Designing a minibinder against a Leptospira OmpA family protein

The target is an OmpA family protein from Leptospira interrogans.

Target sequence: MFDHNSSELKQEAKLELKRIASVLKKYADREIRISGHTDNSGGEEYNRKLSRERALSVLKELRDEQGLEEKRMSYEGYGKSKPIADNSTIQGRQKNRRVDITIVME

Starting binder sequence: MKYEIKINLYPEPPPYAKPGSKVLMTVVASKEGSPLRLAADFVIDPDGKDFYSEPEPIGDSSKEDPDYEDLLEMLNKFLEELLNA

Computed backbone of the complex, before any changes:
Amino acid sequence: MFDHNSSELKQEAKLELKRIASVLKKYADREIRISGHTDNSGGEEYNRKLSRERALSVLKELRDEQGLEEKRMSYEGYGKSKPIADNSTIQGRQKNRRVDITIVME
Amino acid sequence: MKYEIKINLYPEPPPYAKPGSKVLMTVVASKEGSPLRLAADFVIDPDGKDFYSEPEPIGDSSKEDPDYEDLLEMLNKFLEELLNA
Repeated sequence: MFDHNSSELKQEAKLELKRIASVLKKYADREIRISGHTDNSGGEEYNRKLSRERALSVLKELRDEQGLEEKRMSYEGYGKSKPIADNSTIQGRQKNRRVDITIVME
Repeated sequence: MKYEIKINLYPEPPPYAKPGSKVLMTVVASKEGSPLRLAADFVIDPDGKDFYSEPEPIGDSSKEDPDYEDLLEMLNKFLEELLNA
């Protein structure tokens, strides 16, 4: 999706976001939350800034290239504060380095 | 009650993915106020057909939860839409 320490989307990630956007359009008017996350490497402030920039890059792709309405979307960077896996393992850190797209149903 | 679909998008393929495969998404369905969380991996395969794993309860949740069938139906519908997108 991103290179190390970058907020620029790779071409493969853009193709995945196109698929996701196609589905999100079928759920018209649902709130979409985009959140960036890192593993526990590096400083808290740096990670929060990087994760927020990554979430914004995803929002911009969905808005500008895929035509989703900005009013449906919000973004935030959480840095390392919200892990979903064990940061003590390589596999856990890989899972924590992510962007989440959340659709609120109902 | 609110339901959520959360897509975890990973910047790198997980280590168990085949070379060239893109297991870049985990799709999680959940319901506000319920411990139930159902998850499936969505696999993009450049040399074959994309597919998704069978949804399974994760964490401390189980198939005995009274919301299981409704949440499973919602997640499967979303996964099929992703597959056909």

All structures and outcomes here are computed predictions, and none has been tested by experiment.

Trial 1 makes two mutations in the binder's helix, p.Phe78Tyr and p.Glu81Ile. In the starting design, our first incumbent, Phe78 rests against target Val23, Tyr27 and Ile103, while Glu81 touches target Val23 and hydrogen-bonds to Tyr27. Does this pair bring a gain in affinity?

Result: No, predicted affinity falls sharply, and the incumbent stays. Tyr78 trades target Ile103 for Met105, which binder Met74 no longer reaches. Ile81 touches target Val23 and Lys26 but leaves Tyr27. The lost hydrogen bond or the new hydroxyl among nonpolar groups could be responsible, but the trial cannot separate them.

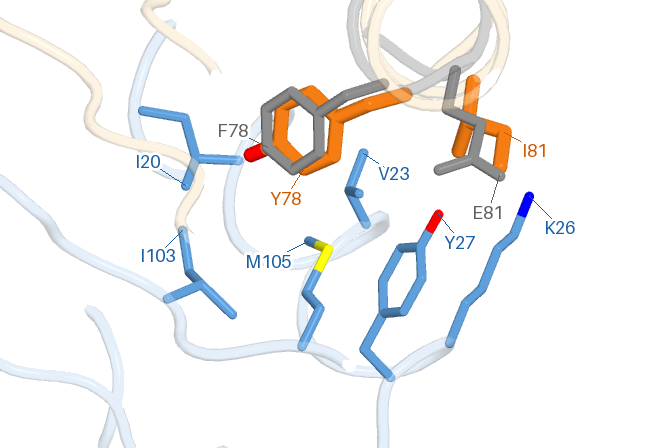
Mutations p.Phe78Tyr and p.Glu81Ile, with old side chains in gray, new ones in orange, and target residues including Val23, Lys26, Tyr27 and Met105 in blue. Dashes in these pictures mark polar contacts in a single prediction; some don't hold up in repeat predictions, and the text doesn't count them.

Trial 2 is p.Glu4Phe, in the binder's first strand, where Glu4 forms a salt bridge with target Arg33 and touches Thr102. Is the mutation likely to make the binder stickier?

Result: Yes, it is predicted to be stickier, and this variant becomes the incumbent. Phe4 gives up the salt bridge and lies across target Thr102 and Val104. Covering these side chains with a nonpolar ring is probably worth more than an ion pair that must compete with water.

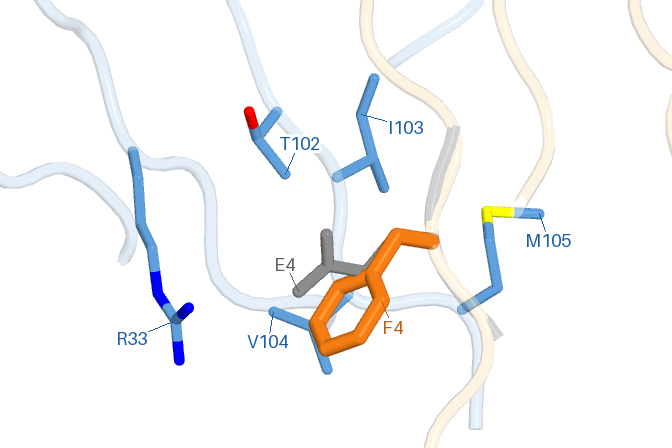
Mutation p.Glu4Phe with target Arg33, Thr102 and Val104.

Trial 3 is p.Asn8Glu, farther along that strand. Asn8 leans on target Arg98 and hydrogen-bonds to Asp100. Briefly, what does this do to binding?

Result: It has essentially no predicted effect, so Asn8 stays. Glu8 loses those contacts and puts a negative charge near target Asp100. That looks unfavorable, and the contacts do not explain why it is tolerated.

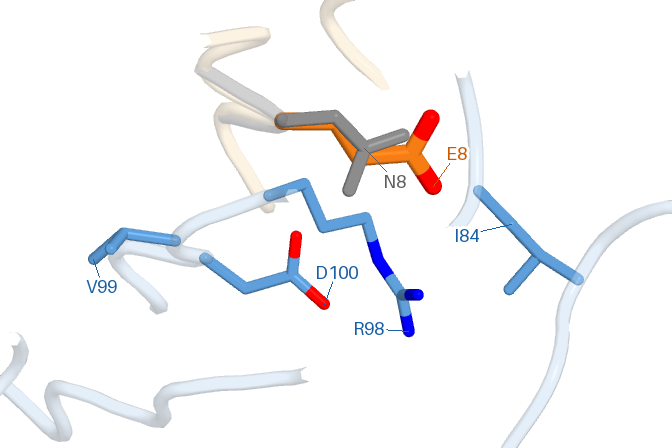
Mutation p.Asn8Glu with target Arg98 and Asp100.

Trial 4 is p.Asp50Leu, in the binder's fourth strand, where Asp50 makes a salt bridge with target Arg19. If this mutation is made, does binding suffer?

Result: No, predicted binding improves, and Leu50 joins Phe4 in the incumbent. The leucine only grazes target Arg19, which gains a hydrogen bond to the backbone of binder Ala85 and loses its packing against binder Leu82. The benefit may come from letting the arginine settle differently, since the leucine itself adds little contact.

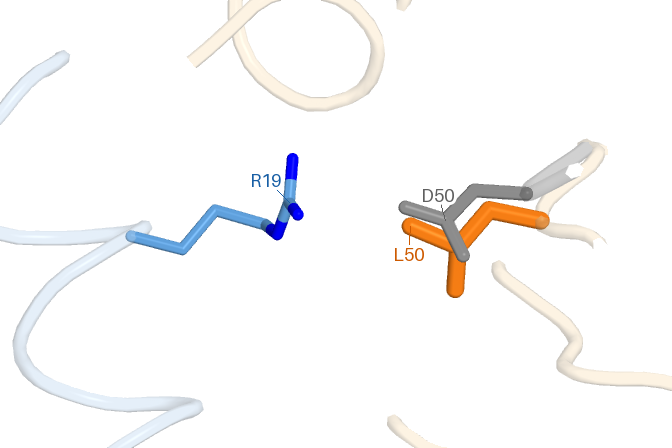
Mutation p.Asp50Leu with target Arg19.

Trial 5 is p.Phe42Trp, in the binder's third strand. Phe42 also lies against target Arg19. Is this a gain-of-affinity mutation?

Result: No, computed affinity is about the same, and Phe42 stays. Trp42 keeps that contact and adds a hydrogen bond to target Glu16, while binder Phe78 parts from target Ile103. The gains and losses may simply cancel.

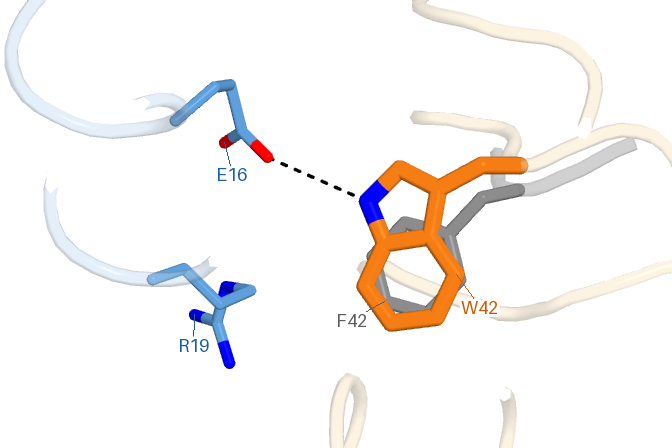
Mutation p.Phe42Trp with target Glu16 and Arg19.

Trial 6 is p.Leu9Pro, in the binder's first strand. Leu9 nestles among target Met1, Ile20 and Ile101, and its backbone pairs with that of target Val99. Is the binder likely to become stickier?

Result: No, it is predicted to be far less sticky, and Leu9 stays. Pro9 retains only the contact with target Met1, and binder Tyr10 and Pro11 lose interactions too. Proline has no amide hydrogen to donate and fits poorly in a paired strand, so it probably disrupts backbone pairing and nonpolar packing together.

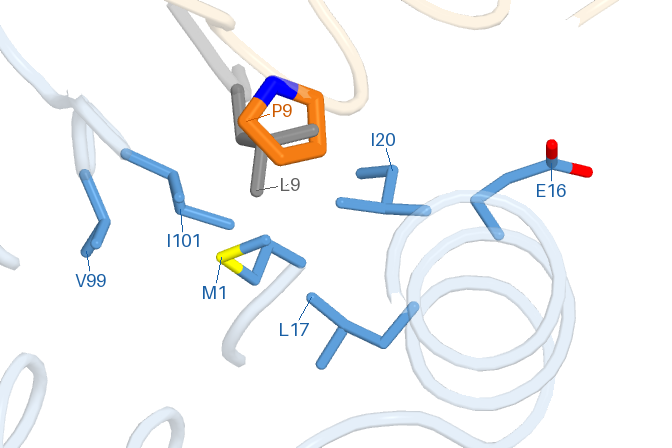
Mutation p.Leu9Pro with target Met1, Ile20, Val99 and Ile101.

Trial 7 combines p.Phe4Leu and p.Leu50Asp. Binder Phe4 covers target Thr102 and Val104, and binder Leu50 brushes target Arg19. Would binding suffer with both replaced?

Result: Yes, modelled binding suffers, and the incumbent stands. Leu4 touches the same residues as the ring did. Asp50 restores the salt bridge to target Arg19, which loses its hydrogen bond to binder Ala85. Undoing the change from trial 4 plausibly explains the decline, though the smaller side chain at position 4 may contribute.

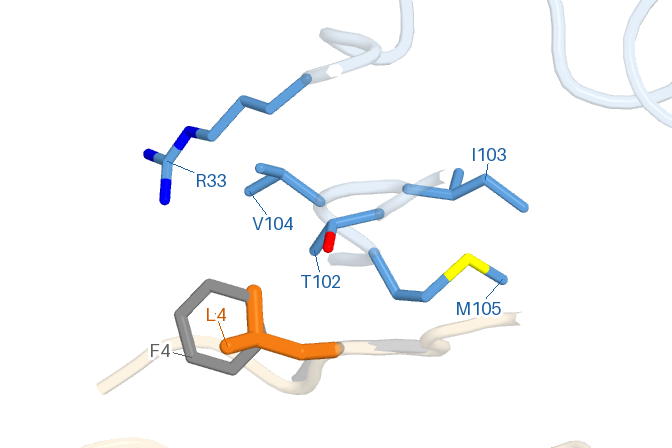
Mutation p.Phe4Leu with target Thr102 and Val104.

Trial 8 is p.Ile5Glu. In the binder's first strand, Ile5 makes a backbone hydrogen bond with target Ile103 and sets its side chain against Ile103 and Met105. What happens to binding?

Result: Predicted binding is greatly impaired, and Ile5 stays. The binder shifts on the target, Glu5 ends up near the like-charged target Asp100, and the backbone bonds to target Ile103 and Met105 disappear. The cost of burying a carboxylate in a nonpolar site probably drives the strand out of place.

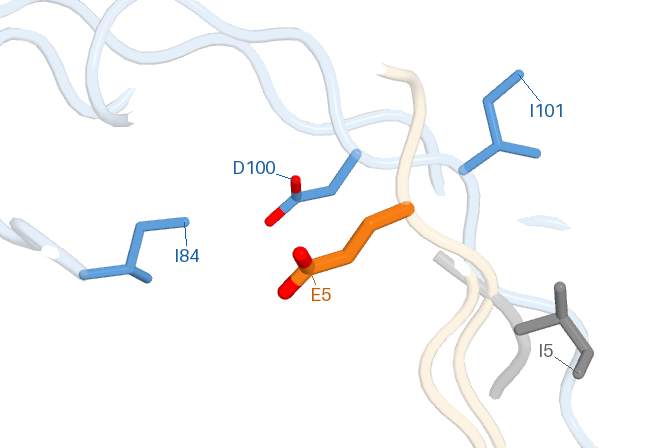
Mutation p.Ile5Glu, with the old binder laid onto the new pose, beside target Ile84, Asp100 and Ile101.

Trial 9 is p.Ile5Leu, replacing that same binder isoleucine beside target Ile103 and Met105. Does this mutation raise affinity?

Result: No, predicted affinity is essentially unchanged, and the incumbent keeps Ile5. Leu5 preserves both the backbone bond and the packing. Together with the glutamate result, this suggests that nonpolar character matters more here than the exact branching.

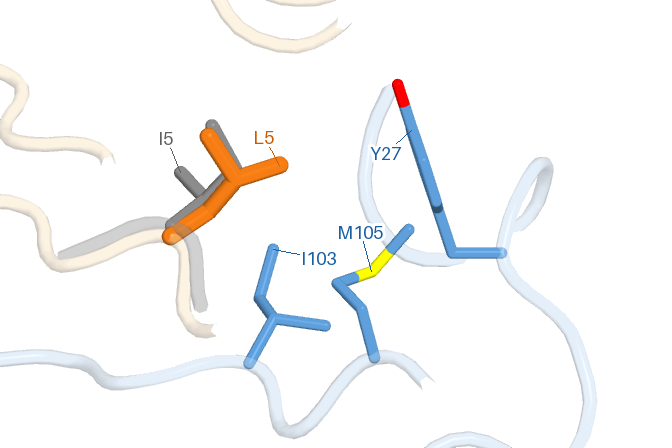
Mutation p.Ile5Leu with target Tyr27, Ile103 and Met105.

Trial 10 is p.Ile7Ala. On the same binder strand, Ile7 meets target Ile20 and Ile103, and its backbone bonds to target Ile101. Is alanine likely to make the binder stickier?

Result: No, the binder is expected to be much less sticky, so Ile7 stays. Ala7 keeps the backbone bond but loses the side-chain contacts. Binder Ile5 also loses its packing with target Ile103, as does binder Leu82 with target Ile20. A methyl group probably leaves a hollow that backbone pairing cannot make up for.

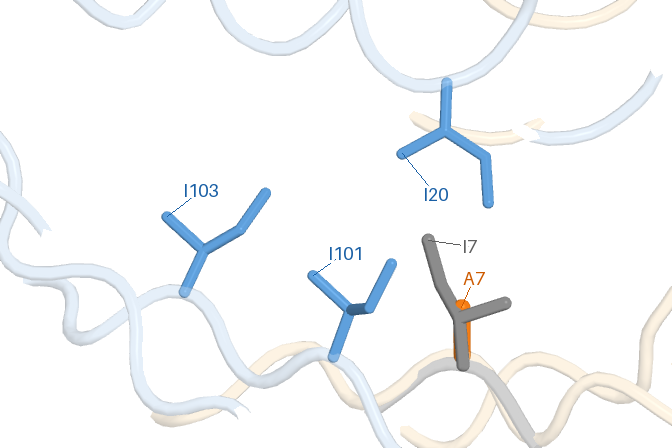
Mutation p.Ile7Ala with target Ile20, Ile101 and Ile103.

Trial 11 pairs p.Pro11Glu, in the loop after the binder's first strand, with p.Leu83Val in its helix. Pro11 touches target Met1 and Arg97 and shares a backbone hydrogen bond with Met1. The backbone of Leu83 bonds to target Arg19. Briefly, how does binding respond?

Result: Predicted binding improves, and both mutations enter the incumbent. Glu11 keeps the bond to target Met1, forms salt bridges with target Arg54 and Arg97, and bonds to the Arg97 backbone. Binder Glu12 gains a backbone hydrogen bond to target Gln94, while Val83 makes the same contact as Leu83. An acid meeting these arginines is the likely explanation, but neither mutation is tested alone, so the credit belongs to the pair.

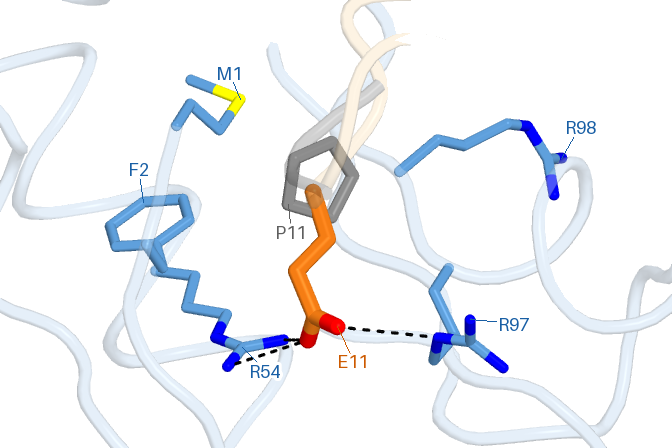
Mutation p.Pro11Glu with target Met1, Arg54 and Arg97.

Trial 12 is p.Ile7Phe, at the binder position that contacts target Ile20 and Ile103. If a ring goes here, does binding suffer?

Result: No, computed binding holds steady, and Ile7 remains. Phe7 keeps the backbone bond and sits against target Ile20 and Ile101, while binder Phe78 reaches target Ile103 and Met105. Set beside the alanine result, this suggests that the site needs nonpolar bulk but accepts different shapes.

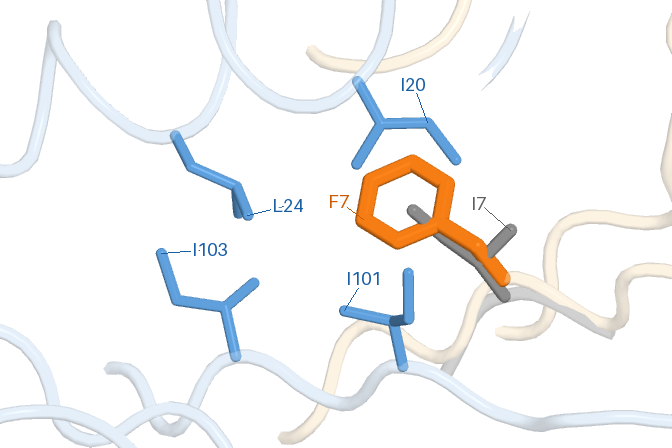
Mutation p.Ile7Phe with target Ile20, Leu24, Ile101 and Ile103.

Trial 13 combines p.Leu24Pro, in the binder's second strand, with p.Glu81Asp in its helix. Binder Leu24 touches target Glu16, and Glu81 contacts target Val23 and hydrogen-bonds to Tyr27. Is there a gain in affinity?

Result: No, modelled affinity is about level, and neither mutation is kept. Pro24 still touches target Glu16. Asp81 retains the hydrogen bond to target Tyr27 and adds a salt bridge with Lys26. The shorter acid seems able to do the same job, though opposing effects of the two mutations cannot be excluded.

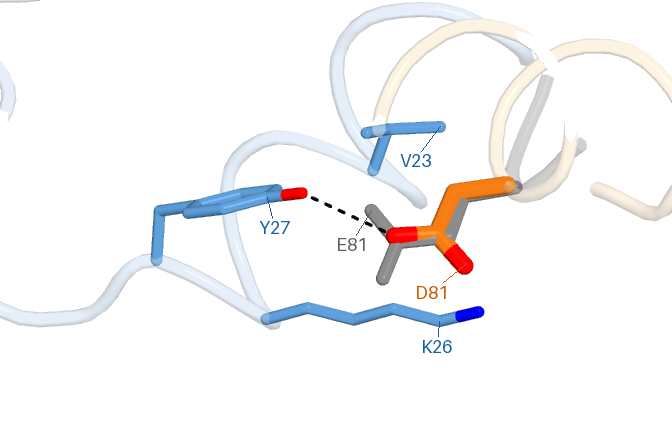
Mutation p.Glu81Asp with target Val23, Lys26 and Tyr27.

Trial 14 brings p.Pro14Leu and p.Met25Ala. Pro14, in a binder loop, has only slight contact with target Gln94, and Met25, in the binder's second strand, rests on target Ile20. Is the pair likely to make the binder stickier?

Result: No, predicted stickiness is about the same, and the incumbent stands. Leu14 reaches target Gln94 and Lys95, whereas Ala25 has no consistent contact with the target. One change may offset the other, or both positions may matter little.

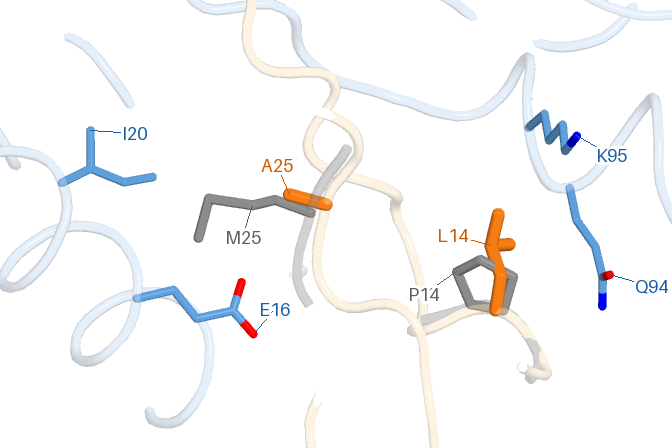
Mutations p.Pro14Leu and p.Met25Ala with target Glu16, Ile20, Gln94 and Lys95.

Trial 15 is p.Phe78Ile. In the incumbent's helix, Phe78 lies against target Val23 and Tyr27. In short, what is the effect on binding?

Result: Essentially none is predicted, and Phe78 stays. Ile78 touches only target Tyr27, while binder Glu81 and Ala85 pick up contacts with target Lys26 and Arg19, respectively. An aromatic ring appears dispensable here when another nonpolar group takes its place.

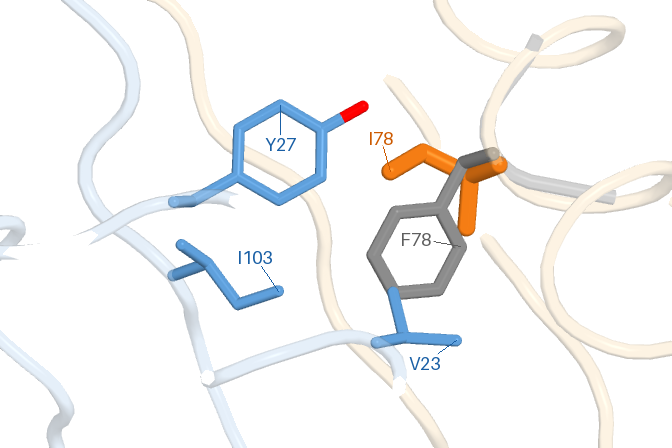
Mutation p.Phe78Ile with target Val23, Tyr27 and Ile103.

Trial 16 is p.Lys2Asn, just before the binder's first strand. Lys2 touches target Val104 and holds its positive charge near target Arg33. Would binding suffer?

Result: No, it is predicted to hold steady, and Lys2 remains. Asn2 keeps the contact with target Val104 and removes the meeting of like charges. That repulsion is perhaps weak so near the end of the chain.

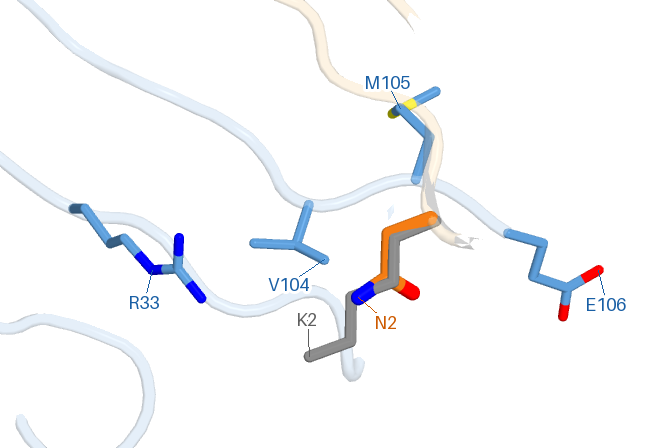
Mutation p.Lys2Asn with target Arg33 and Val104.

The best design of the series is therefore the incumbent from trial 11, carrying p.Glu4Phe, p.Pro11Glu, p.Asp50Leu and p.Leu83Val. It is predicted to bind far better than the start, and its interface is modelled with confidence.

Final binder sequence: MKYFIKINLYEEPPPYAKPGSKVLMTVVASKEGSPLRLAADFVIDPDGKLFYSEPEPIGDSSKEDPDYEDLLEMLNKFLEELVNA

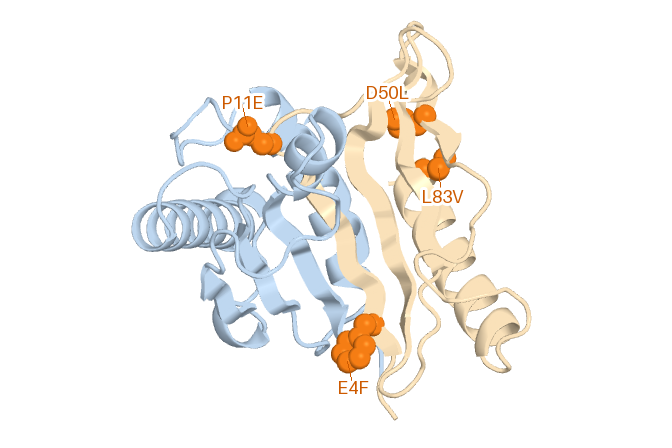
The whole final complex, with the target in pale blue, the binder in pale orange, and side chains that differ from the start as orange spheres.

What, then, does this target want from a binder? The predictions favor a strand that pairs its backbone with the target's stretch from Val99 to Met105, with binder positions 5, 7 and 9 filling the nonpolar surface around target Ile20, Ile101, Ile103 and Met105. Isoleucine or leucine serves at 5, isoleucine or phenylalanine at 7, and leucine at 9. The changes to avoid are an acid at 5, a very small side chain at 7 and proline at 9.

Around that core, the predictions favor phenylalanine over glutamate at binder position 4 and leucine over aspartate at 50, although each costs a salt bridge. They also favor glutamate at 11, facing target Arg54 and Arg97, at least when accompanied by valine at 83. Where the binder's helix meets target Val23 and Tyr27, they support a nonpolar residue at 78 and a hydrogen-bonding acid at 81, and they weigh heavily against combining tyrosine at 78 with isoleucine at 81.